The target is a Crp/Fnr family transcriptional regulator from Pseudomonadota.

Target sequence: MKDWEKRMLAAARDLEEGERETVIGFAEYLGQRGEKEERPTPEPVDIPRPEKESVVKAIRRLSATYPMLDKAKMLDETSQLMAEHTLQGREADSVIDELETVFYRHYERNFGTAGEDGE

Starting minibinder sequence: SKEELRKILKRIRAYIKEYKAEIRREKKEAKKNLPPGGLTVEEIKKRLAIPERQERITERLLAQ

A model of the two together, with the target as the first chain:
Amino acid sequence: MKDWEKRMLAAARDLEEGERETVIGFAEYLGQRGEKEERPTPEPVDIPRPEKESVVKAIRRLSATYPMLDKAKMLDETSQLMAEHTLQGREADSVIDELETVFYRHYERNFGTAGEDGE
Amino acid sequence: SKEELRKILKRIRAYIKEYKAEIRREKKEAKKNLPPGGLTVEEIKKRLAIPERQERITERLLAQ
Repeated sequence: MKDWEKRMLAAARDLEEGERETVIGFAEYLGQRGEKEERPTPEPVDIPRPEKESVVKAIRRLSATYPMLDKAKMLDETSQLMAEHTLQGREADSVIDELETVFYRHYERNFGTAGEDGE
Repeated sequence: SKEELRKILKRIRAYIKEYKAEIRREKKEAKKNLPPGGLTVEEIKKRLAIPERQERITERLLAQ
């Protein structure tokens, strides 16, 4: 049982029966909405790095590798790395290596212990 | 130097072209219900705005 499940059950245990019914009904409503979309998994998608790719393609691949990450929060950092390539002539492969580190670090920071907690 | 600015401008323009191609690809994939390419069209457009600004700045410097 995951930590959030334990917390939910503990909180609900002290509720009155009518209040528990309300919480359950809300959870069922949220889970059964017709707008339910395919959700990104907590695991990275296994997409192999090609031998040669542009920085633009690498950002696309890494964004697809980590669909759970909020790309808006990464825009400035990844754009700075792109500018190092375009404006300063830093090698594409070097920038892509650092982009992989940036995406992994964001993933680890946000999701790195979630699966372990669910043991 | 002007030689370095011309090299920079060439790289910027190549990436502008590439971002525009990625926008077209994502629009086409969305119409076919194919998996997205990891970035939405809107996200790619936000990223495209940066090299477009850099292009204008670099062109101005070359015109000096």

All structures and binding outcomes described here were predicted by computation, and none was measured in an assay.

## Variant 1: positions 37 and 50

Substituting G to K at position 37 and I to H at position 50 left predicted binding essentially unchanged. In the binder's loop, K37 only grazed target R60 and A64, as the glycine had. On helix 2, H50 rested against target S79, which the isoleucine had scarcely reached. The starting design remained the incumbent.

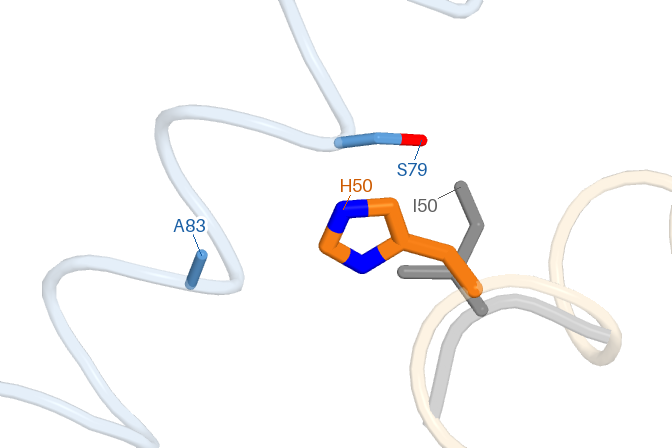
I to H at position 50 near target S79 and A83, with the old side chain gray, the new one orange and target residues blue. Each close-up shows one of several predicted models, with close polar atoms joined by dashes; only those that persist from model to model count as bonds in the text.

## Variant 2: position 47

With R to Y at position 47, computed binding went down. The helix 2 arginine had lain against target L75 and hydrogen-bonded to T78. Tyrosine did both and added packing with target I59 and T78, but binder Y15 lost its contacts with target S54 and V55. Accommodating the ring may have disturbed the fit elsewhere.

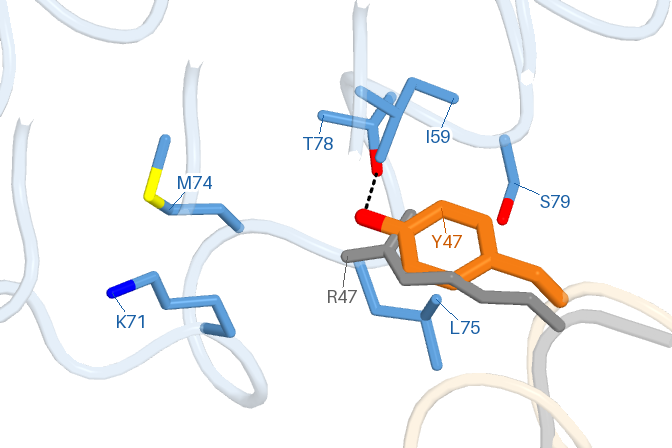
R to Y at position 47, with target I59, L75 and T78.

## Variant 3: positions 11 and 22

The combination of R to H at position 11 and E to W at position 22 ranked far worse. On helix 1, R11 had hydrogen-bonded to the target backbone at H85 and T86, and E22 had formed a salt bridge with target R60. The variant could not be placed reliably on the target, and either substitution could have been responsible.

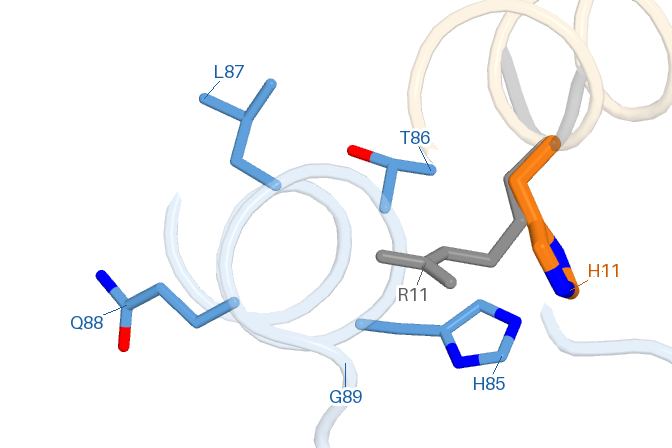
R to H at position 11, overlaid on the incumbent's pose near target H85 and T86.

## Variant 4: position 19

Predicted binding was greatly reduced by Y to V at position 19. The tyrosine had reached from helix 1 to the hydrophobic target residues V56 and M82. No dependable bound structure emerged with valine, which was probably too short to cover that patch.

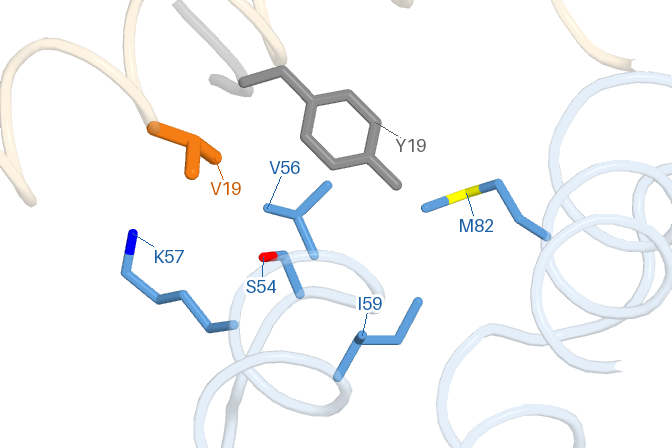
Y to V at position 19, overlaid on the incumbent's pose beside target V56 and M82.

## Variant 5: positions 37 and 54

A variant carrying G to D at position 37 and Q to E at position 54 was predicted to bind better and became the incumbent. Where glycine had made almost no contact, D37 formed a salt bridge with target R60. E54, on helix 2, kept the glutamine's packing against target L87, and binder R47 picked up target I59. The new charge pair is a plausible cause, although neither substitution was tested alone.

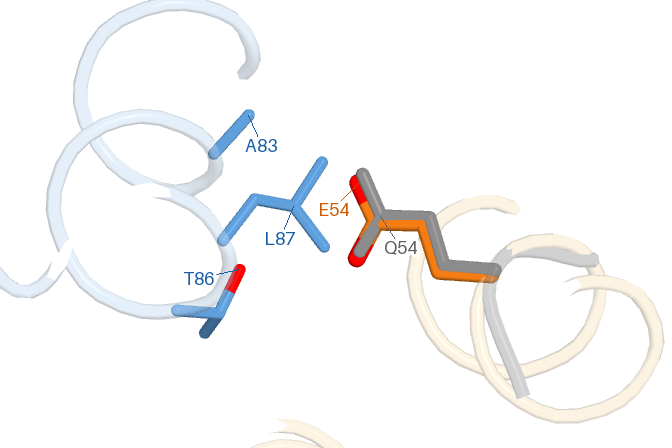
Q to E at position 54, with target A83, T86 and L87.

## Variant 6: position 47

On the new incumbent, R to Y at position 47 was predicted to be strongly deleterious. Tyrosine preserved the contacts with target I59 and L75 and the hydrogen bond to T78. The losses again lay elsewhere: binder E18 gave up its salt bridge to target K57, and binder L39 came away from target K71.

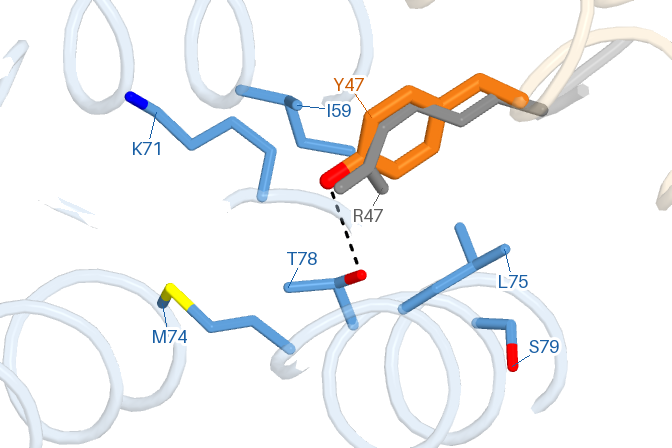
R to Y at position 47, with target I59, K71, L75 and T78.

## Variant 7: position 29

Computed binding went up with E to R at position 29, and the substitution was carried forward. Neither side chain at this helix 1 site made a lasting contact with the target, so the contacts do not explain the gain. The charge reversal might have acted within the binder itself.

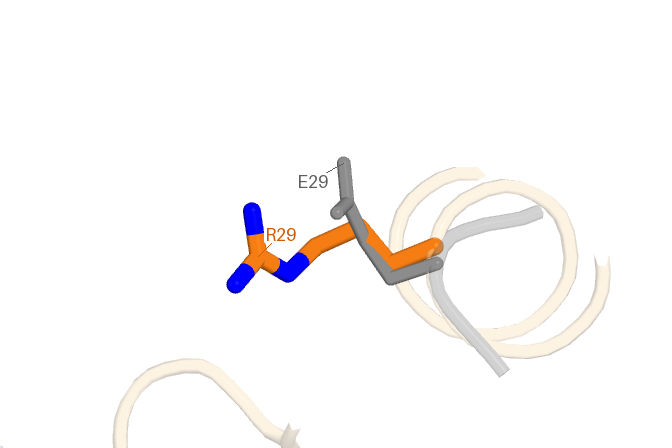
E to R at position 29, with no target residue near enough to draw.

## Variant 8: position 47

The variant with R to F at position 47 ranked worse. Phenylalanine sat against target I59, L75 and T78 but could not supply the arginine's hydrogen bond to T78. Since tyrosine had kept that bond and also lost ground, arginine's flexibility or charge is the likelier common explanation.

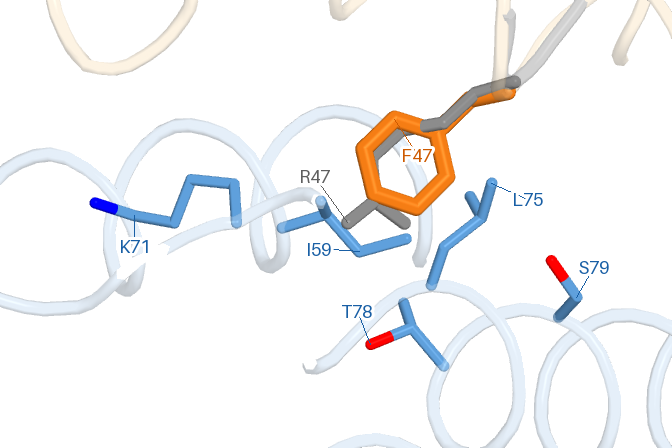
R to F at position 47, among target I59, L75 and T78.

## Variant 9: positions 38 and 54

Together, G to D at position 38 and E to L at position 54 sharply reduced predicted binding. The loop glycine had skimmed target R60, S63, A64 and K71, while E54 had leaned on target L87. The modelled complex was too uncertain to interpret. Crowding at the loop or loss of a polar group on helix 2 could each have contributed.

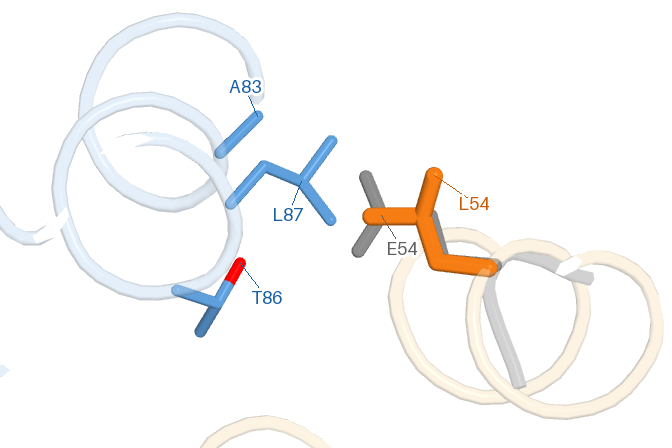
E to L at position 54, overlaid on the incumbent's pose near target T86 and L87.

## Variant 10: position 15

Predicted binding was improved by Y to V at position 15, making this variant the incumbent. The helix 1 tyrosine had touched target V56, M82, H85 and T86 and hydrogen-bonded to H85. Valine reached only M82 and T86. However, binder I12 now met target T86, and binder R11 recovered contacts seen in the starting design, with T86 and the H85 backbone. A smaller side chain may have let the helix settle more comfortably.

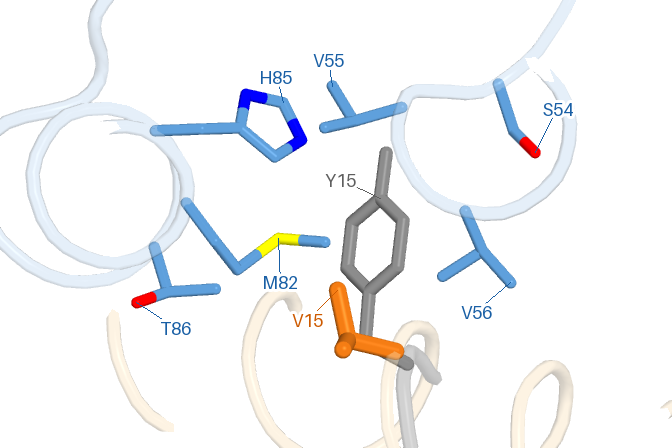
Y to V at position 15, with target V56, M82, H85 and T86.

## Variant 11: positions 18 and 50

With E to N at position 18 and I to T at position 50, the design was predicted to bind far worse. Binder E18 had hydrogen-bonded to target S54, lain against V56 and paired with K57, whereas I50 had hardly reached target S79. The variant had no trustworthy placement. Loss of the glutamate seems the likelier cause, but the pair did not isolate it.

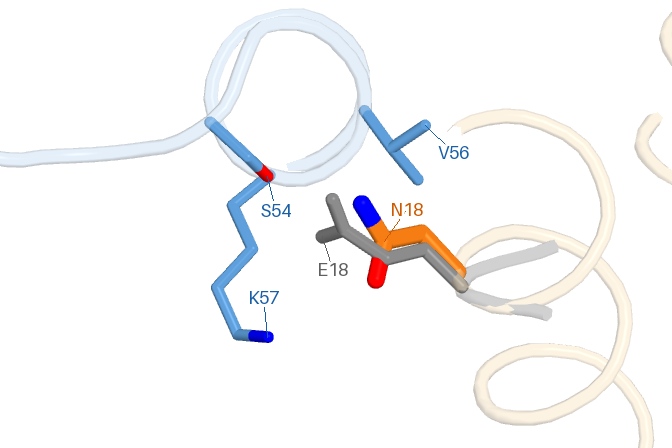
E to N at position 18, overlaid on the incumbent's pose beside target S54, V56 and K57.

## Variant 12: positions 15 and 38

Combining V to F at position 15 with G to H at position 38 sent computed binding steeply down. F15 added target V55 and V56 to the valine's contacts, and H38 pressed on target S63 and A64, which glycine had only brushed. Meanwhile, binder I12, E43 and R47 separated from target T86, K71 and I59, respectively. Bulk at either site may have propped the interface apart.

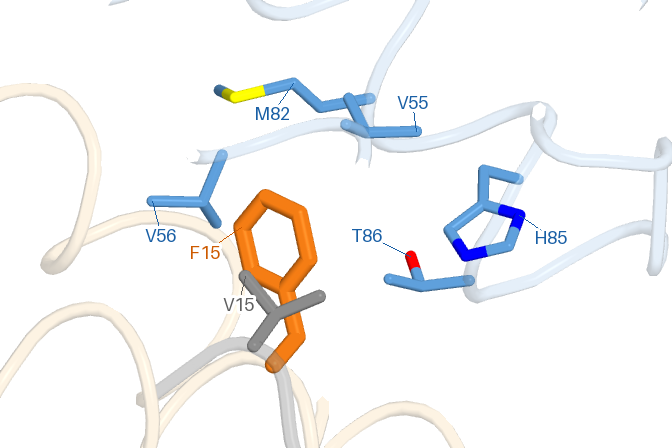
V to F at position 15, with target V55, V56, M82 and T86.

## Variant 13: position 18

On its own, E to L at position 18 ranked far worse. No reliable binding arrangement was found. Leucine could in principle cover target V56, but it can neither hydrogen-bond to target S54 nor pair with K57. As asparagine also lacks a charge, both results at this position fit a need for the carboxylate.

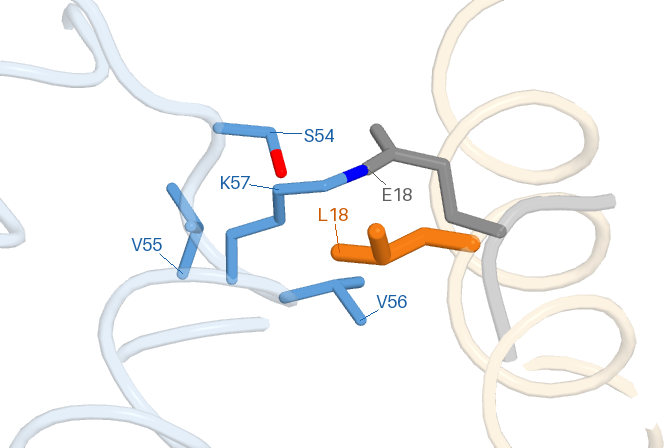
E to L at position 18, overlaid on the incumbent's pose near target S54, V56 and K57.

## Variant 14: positions 15 and 19

The pairing of V to Y at position 15 and Y to L at position 19 was predicted to be highly deleterious. Y15 regained target V56, while L19 kept V56 but lost M82. The salt bridge from binder E18 to target K57 also disappeared. Both substitutions may have hurt, given the earlier preferences for valine at 15 and tyrosine at 19.

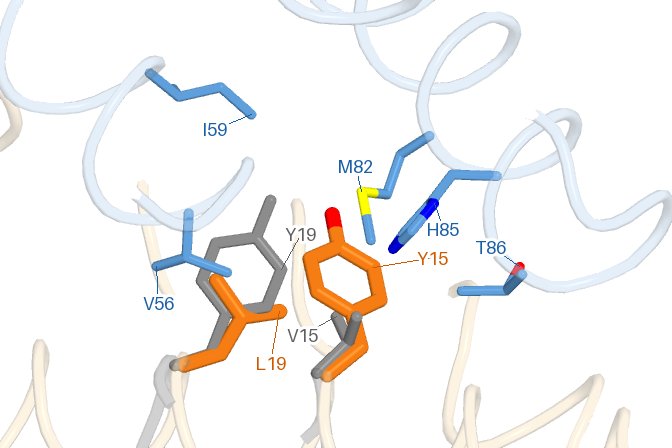
V to Y at position 15 and Y to L at position 19, with target V56, M82 and T86.

## Variant 15: position 15

Changing V to A at position 15 was predicted to be neutral, and the incumbent kept its valine. Alanine only brushed target V56, M82 and T86. Binder I12 lost its packing with T86, and binder E54 lost a hydrogen bond to it. That these losses had no evident cost suggests that avoiding bulk here mattered more than direct packing.

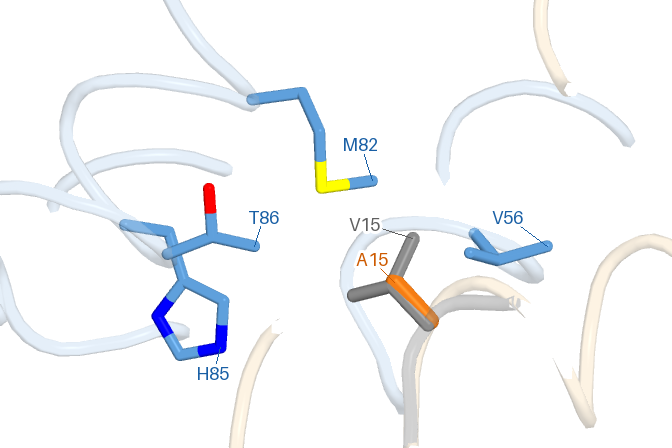
V to A at position 15, near target V56, M82 and T86.

## Variant 16: position 37

Predicted binding was about the same after D to E at position 37, so aspartate stayed. Both acids formed the salt bridge with target R60, suggesting that the loop could present the charge on either length of side chain.

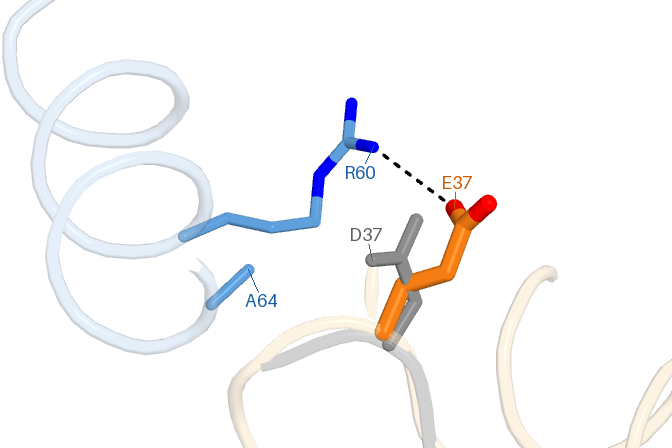
D to E at position 37, with target R60 and A64.

## Variant 17: positions 11 and 43

Substituting R to A at position 11 and E to G at position 43 greatly reduced predicted binding. This removed the side chains that had engaged target H85 and T86 from helix 1 and target K71 from helix 2, and no credible complex was obtained. Glycine may also have destabilized helix 2, but the effects could not be separated.

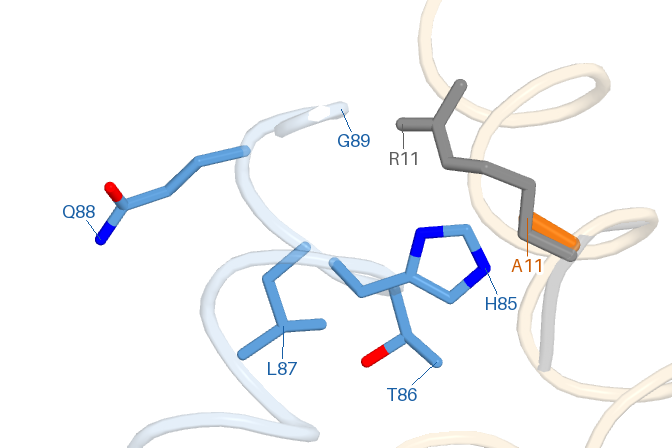
R to A at position 11, overlaid on the incumbent's pose near target H85, T86 and L87.

## The final design and what the target favors

The best design was variant 10, which ranked far better than the start. It carried Y to V at position 15, E to R at position 29, G to D at position 37 and Q to E at position 54.

Final sequence: SKEELRKILKRIRAVIKEYKAEIRREKKRAKKNLPPDGLTVEEIKKRLAIPEREERITERLLAQ

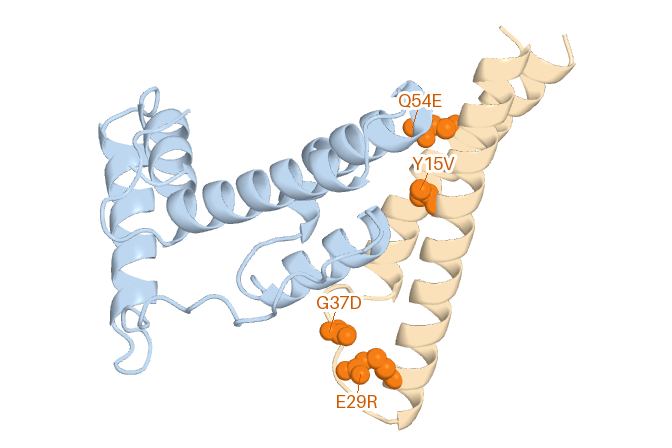
The final complex, with the target pale blue, the binder pale orange and side chains that differ from the start as orange spheres.

On binder helix 1, the predictions favored glutamate at 18 for target S54 and K57, tyrosine at 19 over target V56 and M82, and a small side chain, valine or alanine, at 15. On helix 2, they favored arginine at 47 across target I59, L75 and T78. Single substitutions supported each of these, as well as arginine at 29, which had no steady target contact.

Support was less direct for positions whose gains or losses came in pairs. There the predictions favored arginine at 11 for the target backbone at H85 and T86, acids at 22 and 37 around target R60, and glycine at 38. They also favored glutamate at 43 beside target K71 and at 54 beside target T86 and L87.

The predictions argued against aromatic rings at 15 or 47, smaller aliphatic residues at 19, and removing the charge at 18. Larger side chains that added local packing often came with lost contacts elsewhere and weaker computed binding.